Student: The target is a Clostridiaceae bacterium protein with a ribosomal protein eL8/eL30/eS12/Gadd45 domain: MRRKIQLGIIVVVGISEKSKSYLGLARRAGKLAIGQDKTLQAIRVRESALVILSEDCGTAAERKIRGKAKTASVKVLTLGTRTELGQAIGLAPVSALAVLDRGFAAIIEKYENSNRVLVED

The starting design is a 65-residue minibinder: NAELRAAYEYLREHLGDGPDSPEALAEIFEDRELLESFLERIAELAREEREEERRRRRRRRRRRR

Backbone model:
């Protein structure tokens, strides 16, 4: 959980440092599908435990991925920018990820749920 | 539990803001089976790092290119 108190500037917490760290570990463990095509593939074959989209993901790609995830009953979170997601996993900017391990997914969801306590969705 | 402690130590060493205690790590998981699976995943990561470090030392020692 990062700054809830804005320093005179409204800063929306996009992705926690803990979630970034666990995404990096998930990639090292071979438990990330990286990019839109591989994310869609992971959803289709039911290997995705959690889908992550960047805040700046294109509208068409976002709709496609959310639609496929809904059909497969896979949760989708919007976390951080393309650049932040890329940095978390040591790569260039990336707009979509699928977490392929339920343990990593649970950890990320836990930290981000406390980050989103203000509104139900 | 030795597996839980080992995973906690690995995460503390590799994450700047890892879990505060072995108990805090365990509490993240609702399901014991899920926790145990995650602990095994961390052990695999640690083992793979040792193997990669061993390969790097061999390559450096045999500089050919």
């Amino acid at each position: 959980m990062r700054r809830k108190i804005q320093l005179g500037i409204i800063v929306v917490v996009g992705i926690s440092e803990k979630s970034k760290s666990y995404l990096g570990l998930a990639r090292r463990a071979g438990k990330l599908a990286i990019g839109q095509d591989k994310t869609l593939q992971a959803i289709r074959v039911r290997e995705s435990a959690l889908v992550i989209l960047s805040e700046d993901c294109g509208t068409a790609a976002e709709r496609k991925i959310r639609g496929k995830a809904k059909t497969a009953s896979v949760k989708v979170l919007t976390l951080g920018t393309r650049t932040e997601l890329g940095q978390a996993i040591g790569l260039a900017p990336v707009s979509a990820l699928a977490v392929l391990d339920r343990g990593f997914a649970a950890i990320i969801e836990k930290y981000e749920n406390s980050n989103r306590v203000l509104v139900e969705d | 539990n030795a597996e839980l402690r080992a995973a906690y130590e690995y995460l503390r060493e590799h994450l700047g803001d890892g879990p505060d205690s072995p108990e805090a790590l365990a509490e993240i998981f609702e399901d014991r089976e899920l926790l145990e699976s995650f602990l095994e995943r961390i052990a695999e990561l640690a083992r793979e790092e040792r193997e990669e470090e061993r390969r790097r030392r061999r390559r450096r020692r045999r500089r050919r290119r």

How does it sit?

Tutor: All structures and binding outcomes here are computed, with no measured affinities behind them. The binder covers two helical stretches of the target. Its Leu11, Leu15, Asp17 and Leu45 meet the stretch from Lys18 to Ala29, while its Ile28, Phe29, Leu34 and Phe38 meet the one from Arg102 to Lys110. Binder Arg41 forms a salt bridge with target Asp101.

Student: What comes of changing leucine 15 to isoleucine, phenylalanine 29 to arginine and arginine 41 to glutamate?

Tutor: Predicted binding is much weaker, and no reliable pose emerges. Arg29 would bring charge to a nonpolar patch at target Gly103 and Ile107, and Glu41 might repel target Asp101, but no change is tested alone.

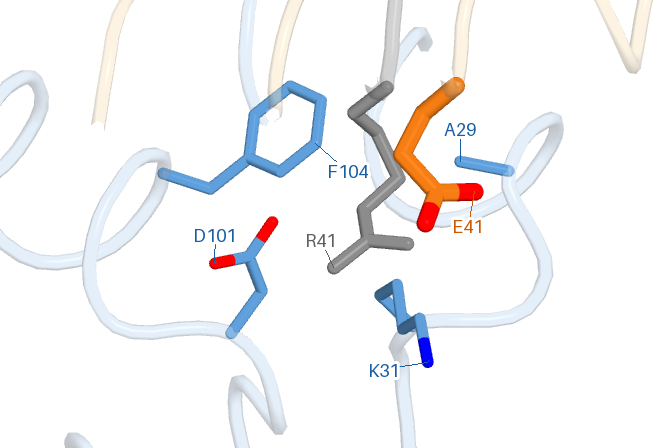
Arginine 41 to glutamate, overlaid on the parent pose near target Lys31 and Asp101, with the old side chain gray, the new orange and target residues blue. In every panel, a dashed line is a polar contact in that particular model; the discussion ignores those that don't recur across predictions.

Student: And leucine 34 to histidine?

Tutor: That ranks lower. Leucine lies against target Arg102 and Gly103, whereas histidine keeps only Arg102. The lost packing may outweigh a new hydrogen bond from binder Tyr10 to target Arg28.

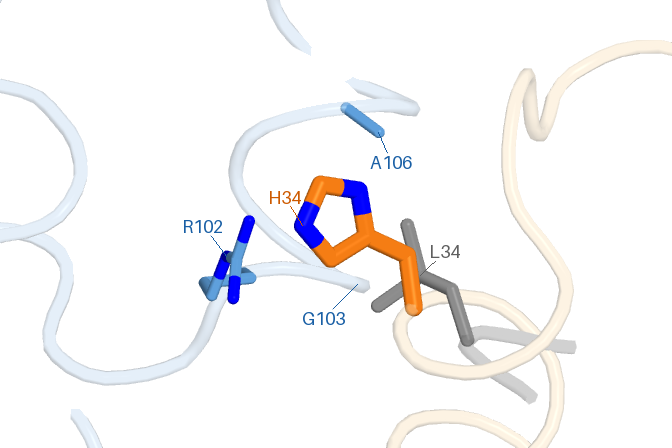
Leucine 34 to histidine, beside target Arg102, Gly103 and Ala106.

Student: What about leucine 11 to phenylalanine, isoleucine 28 to proline and glutamate 49 to glutamine?

Tutor: Predicted affinity decreases sharply, leaving the binder's placement uncertain. Proline may distort the helix that holds Ile28 against target Ile107 and Lys110, and the larger Phe11 could crowd target Tyr22.

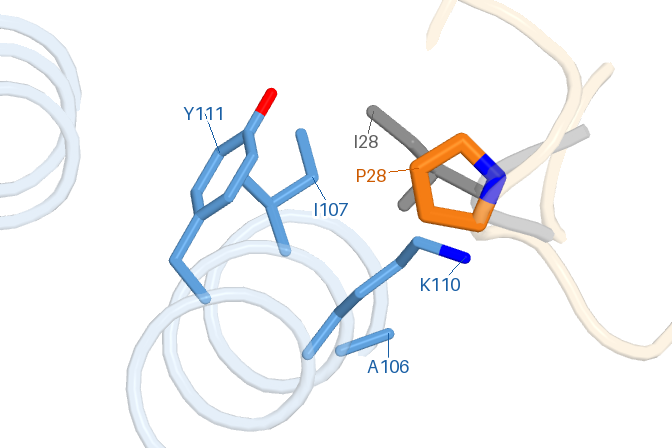
Isoleucine 28 to proline, overlaid on the parent pose near target Ile107 and Lys110.

Student: Histidine 14 to glutamine?

Tutor: Predicted binding is about the same, so the parent sequence stays. Histidine only grazes target Arg28, which now hydrogen-bonds to binder Gln14 and Tyr10. Losses may offset this: binder Asp17 gives up a backbone hydrogen bond to target Lys18, and binder Arg41 leaves target Phe104.

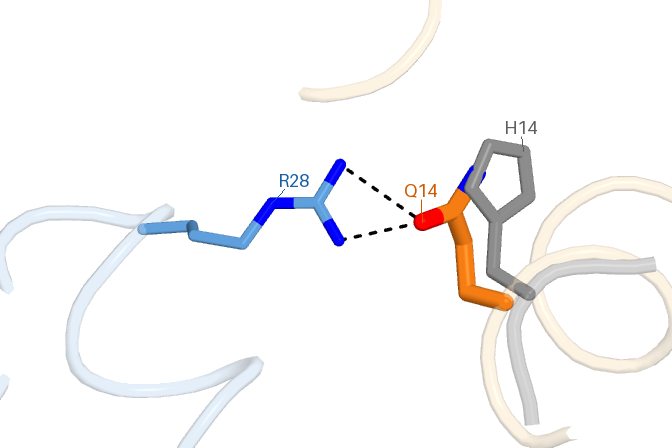
Histidine 14 to glutamine, beside target Arg28.

Student: How about asparagine 1 to serine, glutamate 13 to arginine and isoleucine 28 to leucine?

Tutor: Predicted affinity is essentially unchanged, and none is kept. Leu28 still touches target Ile107 but trades Lys110 for Tyr111. The other two positions make no lasting contact.

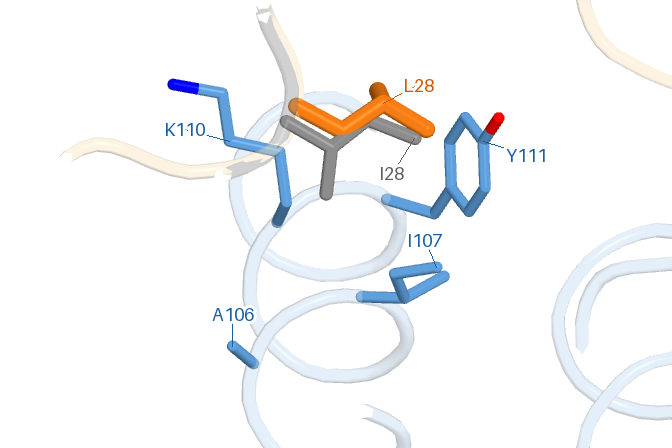
Isoleucine 28 to leucine, beside target Ile107, Lys110 and Tyr111.

Student: And isoleucine 28 to leucine with arginine 63 to proline?

Tutor: This pair is predicted to bind more tightly, and both enter the parent sequence. Leu28 again reaches target Tyr111, and binder Asp17 gains a hydrogen bond to target Ser21. Position 63 has no stable contact before or after. Since Leu28 also appears in the preceding neutral round, the source of the gain is unclear.

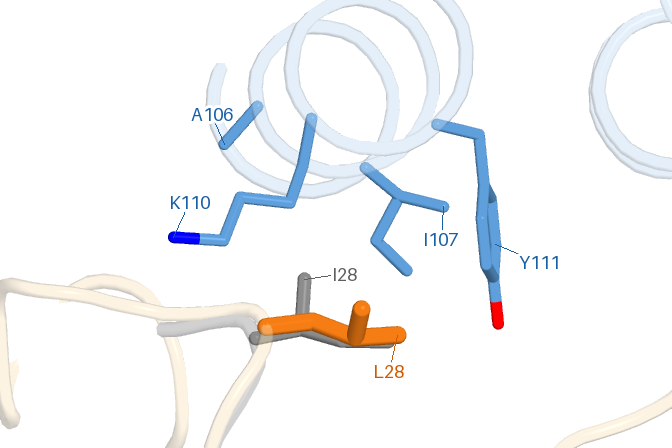
Isoleucine 28 to leucine, with target Ala106, Ile107, Lys110 and Tyr111.

Student: What does phenylalanine 29 to tyrosine do?

Tutor: It is predicted to weaken binding greatly, with no dependable pose. Phe29 rests on target Gly103, Ala106 and Ile107. Tyrosine adds just a hydroxyl, which suggests that this patch lacks either room or a polar partner for it.

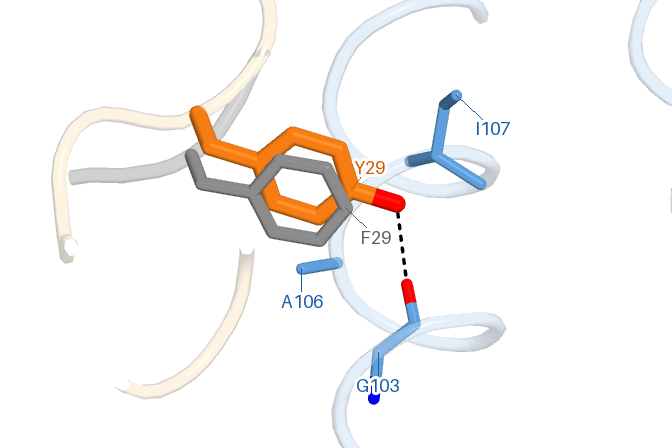
Phenylalanine 29 to tyrosine, beside target Gly103, Ala106 and Ile107.

Student: Tyrosine 10 to phenylalanine, proline 19 to arginine and glutamate 49 to aspartate?

Tutor: The variant ranks far lower and cannot be placed reliably. Phe10 lacks the hydroxyl that bonds to target Arg28. Binder Pro19 and Glu49 only brush target Tyr22 and Arg28, respectively, though losing proline could also loosen its loop.

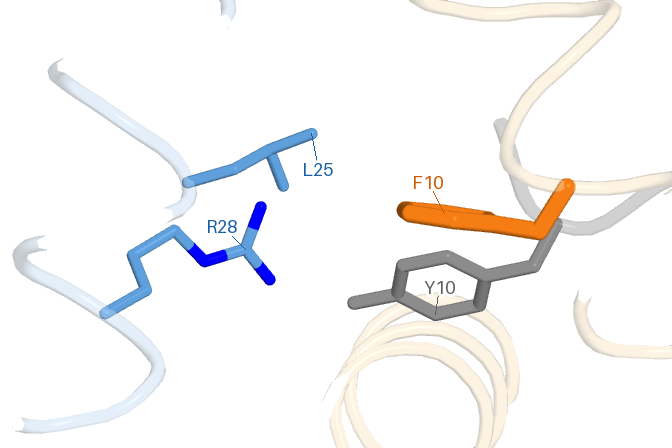
Tyrosine 10 to phenylalanine, beside target Leu25 and Arg28.

Student: What about aspartate 17 to glycine and leucine 28 to asparagine?

Tutor: Predicted binding is much weaker, and the pose moves. Asp17 hydrogen-bonds to target Lys18 and Ser21, while glycine hardly reaches Lys18. Asn28 swaps target Tyr111 for Lys110 and sets a polar amide against nonpolar Ile107. Either change could be costly.

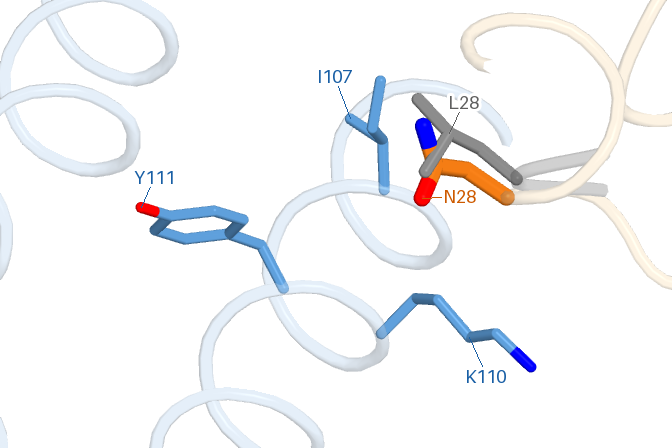
Leucine 28 to asparagine, beside target Ile107, Lys110 and Tyr111.

Student: Glutamate 48 to arginine?

Tutor: Predicted affinity increases, and Arg48 joins the parent sequence. Glutamate has no regular partner, whereas arginine hydrogen-bonds to the backbone of target Arg28 and lies against Ala29. Its length and ability to donate hydrogen bonds probably suit a backbone carbonyl there.

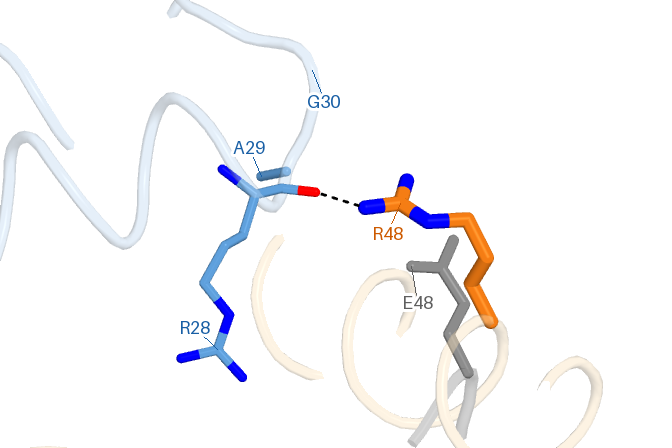
Glutamate 48 to arginine, beside target Arg28, Ala29 and Gly30.

Student: How do tyrosine 10 to arginine and phenylalanine 38 to leucine fare?

Tutor: That design is predicted to bind far more weakly, without a settled pose. Phe38 spans both target stretches, touching Tyr22, Gly103, Phe104 and Ile107, and leucine may be too small to do so. Arg10 also replaces a hydrogen-bond partner of target Arg28 with a like charge.

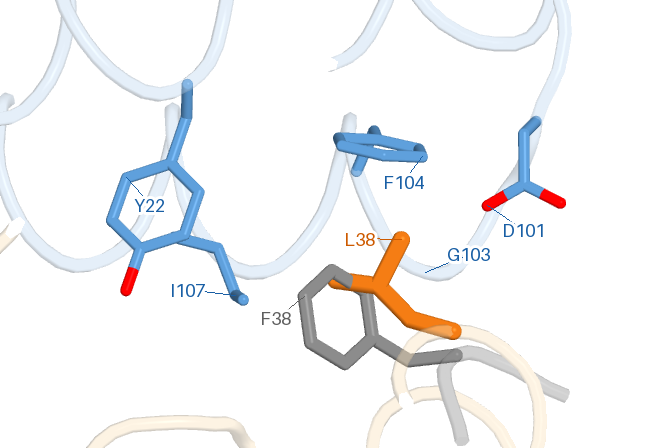
Phenylalanine 38 to leucine, overlaid on the parent pose near target Tyr22, Phe104 and Ile107.

Student: Leucine 15 to phenylalanine, phenylalanine 29 to leucine and glutamate 49 to methionine?

Tutor: Predicted affinity decreases steeply, and no trustworthy pose remains. Phe15 may crowd target Ser21 and Tyr22, Leu29 may underfill the patch by target Ile107, and methionine cannot keep the salt bridge Glu49 now makes with target Arg28. Their effects cannot be separated.

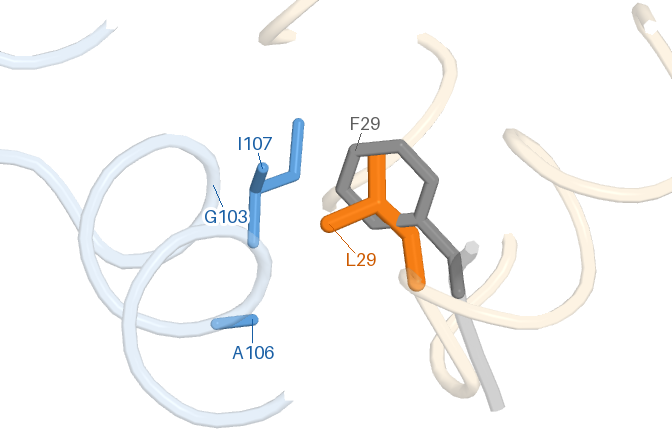
Phenylalanine 29 to leucine, beside target Gly103, Ala106 and Ile107.

Student: And alanine 24 to glutamate, leucine 34 to histidine and arginine 48 to glutamate?

Tutor: Together they rank much lower. Position 24 stays uninvolved and His34 retains target Arg102, but Glu48 forfeits the contacts with target Arg28 and Ala29, undoing a favorable change. Binder Asp17 also loses hydrogen bonds and Glu49 its salt bridge, so the cost may be shared.

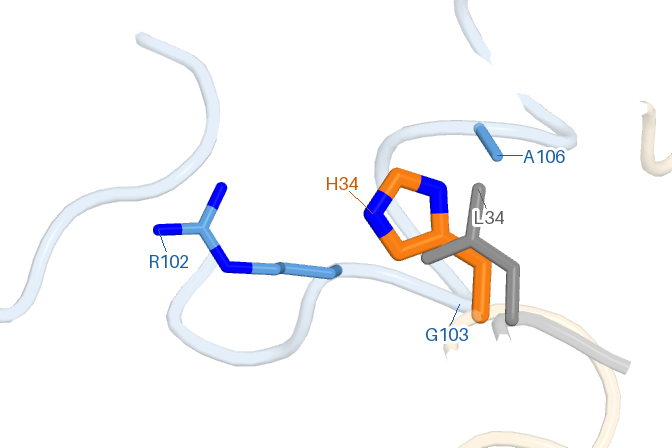
Leucine 34 to histidine, near target Arg102, Gly103 and Ala106.

Student: Leucine 34 to tryptophan?

Tutor: Predicted binding is far weaker, with no convincing placement. Leucine sits against target Arg102, where tryptophan's double ring is probably too bulky.

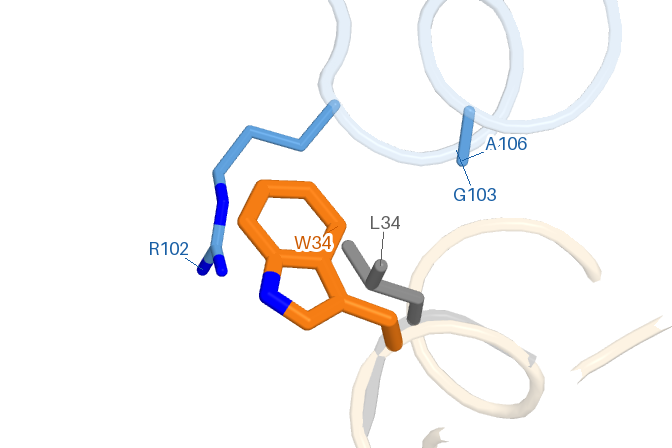
Leucine 34 to tryptophan, overlaid on the parent pose near target Arg102, Gly103 and Ala106.

Student: What follows from leucine 15 to glycine and leucine 34 to serine?

Tutor: They are predicted to weaken binding markedly. Gly15 makes a backbone hydrogen bond to target Ser21 but loses leucine's packing against Ser21 and Tyr22, and Ser34 only skims target Arg102, Gly103 and Ala106. Binder Asp17 trades its bond to target Ser21 for a salt bridge with Lys18. The new polar contacts apparently cannot replace the packing.

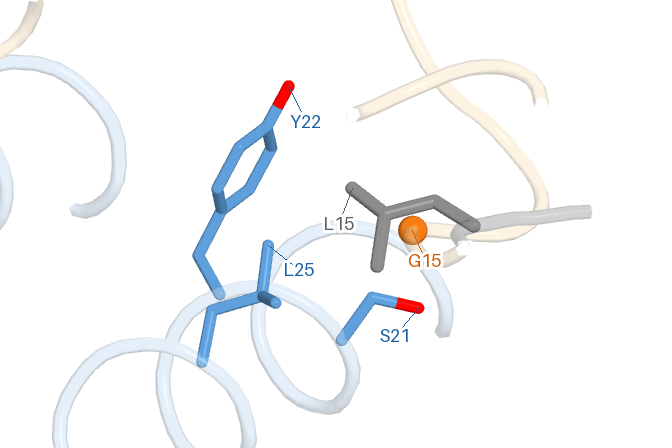
Leucine 15 to glycine, beside target Ser21, Tyr22 and Leu25.

Student: Arginine 41 to aspartate and isoleucine 42 to tryptophan?

Tutor: This variant ranks far lower, its pose unresolved. Asp41 removes a like-charge pairing with target Lys31, but would face negative Asp101, arginine's salt-bridge partner. Ile42 lightly touches target Leu25 and Phe104, where tryptophan may not fit.

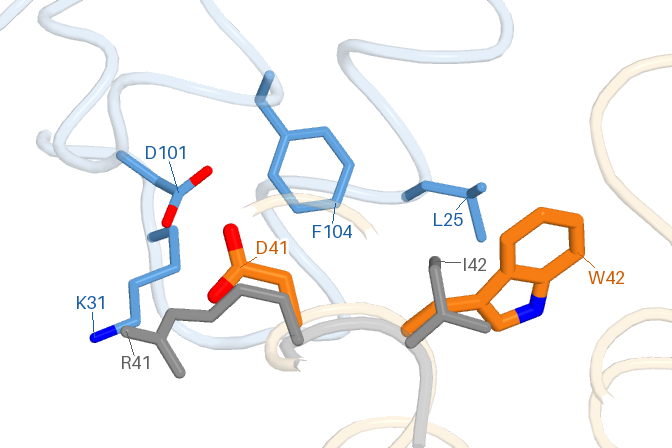
Arginine 41 to aspartate and isoleucine 42 to tryptophan, overlaid on the parent pose near target Leu25, Lys31, Asp101 and Phe104.

Student: How about phenylalanine 29 to tyrosine with phenylalanine 38 to tyrosine?

Tutor: Predicted affinity decreases greatly, and the binder finds no clear position. Both parent rings cover target Gly103 and Ile107, where hydroxyls may be hard to bury. Tyr29 alone already causes a large drop, so this round says little about Tyr38.

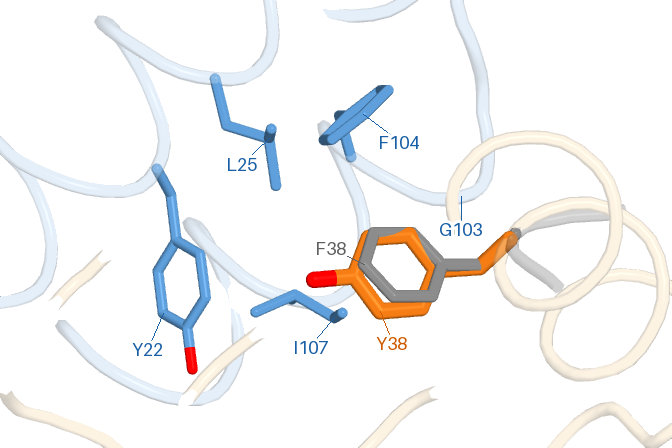
Phenylalanine 38 to tyrosine, beside target Tyr22, Gly103, Phe104 and Ile107.

Student: Glycine 16 to proline, glutamate 27 to serine and leucine 34 to histidine?

Tutor: Predicted binding is stronger, and all three enter the parent sequence. His34 touches target Ala106 as well as Arg102. Position 16 still lacks a stable contact, and position 27 still just grazes target Lys110. Proline might stiffen the loop beside binder Asp17, but no change can take the credit, especially as His34 alone ranks lower in the starting design.

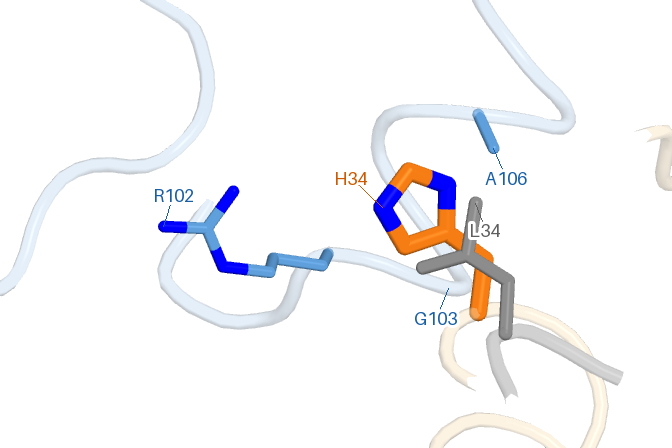
Leucine 34 to histidine, with target Arg102, Gly103 and Ala106.

Student: And arginine 41 to proline?

Tutor: It is predicted to bind much more weakly. Proline still touches target Lys31 but loses Phe104 and the Asp101 salt bridge, and it may bend the binder's third helix. Binder Ile42 picks up target Phe104, while binder Phe29 loses target Ala106.

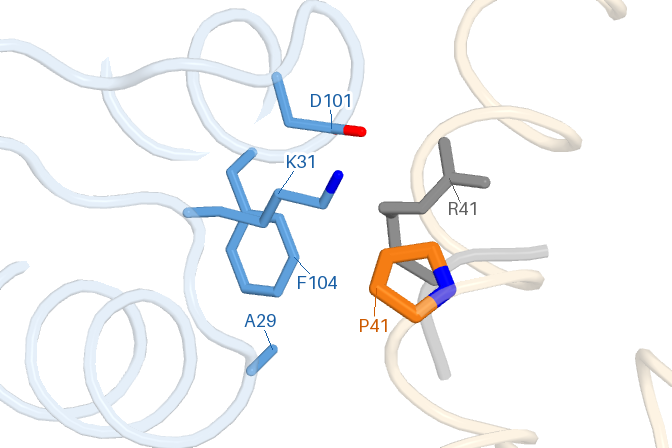
Arginine 41 to proline, beside target Lys31, Asp101 and Phe104.

Student: Which design ranks highest overall?

Tutor: The one carrying Pro16, Ser27, Leu28, His34, Arg48 and Pro63: NAELRAAYEYLREHLPDGPDSPEALASLFEDREHLESFLERIAELARREREEERRRRRRRRRPRR

Its predicted binding is much stronger than the starting design's, and its interface is modelled with confidence.

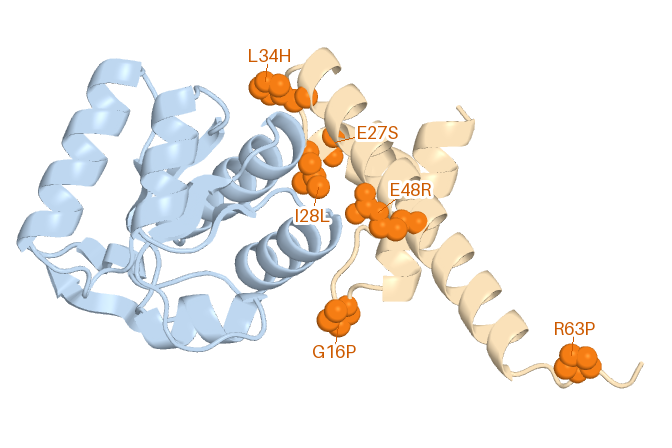
The final complex, with the target pale blue, the binder pale orange and side chains that differ from the start as orange spheres.

Student: So what does this target want from a binder?

Tutor: The predictions favor a closely fitted nonpolar center. That means phenylalanines at binder positions 29 and 38 over target Gly103 and Ile107, with leucines at 11 and 15 against target Tyr22, at 28 against target Tyr111, and at 45 against target Leu25 and Ala29.

Around it, they favor matched polar groups: binder Arg41 with target Asp101, binder Asp17 with target Lys18, and binder Tyr10 and Glu49 with target Arg28. Arginine is preferred to glutamate at binder position 48, although its contacts are not evident in the final model. Position 34 suits a medium-sized side chain, leucine or histidine depending on the accompanying changes.

The single changes argue most clearly against tyrosine at binder position 29, tryptophan at 34 and proline at 41. Less certainly, the combined changes disfavor an acid at 41, proline or asparagine at 28, and smaller side chains at 15, 17, 29, 34 or 38.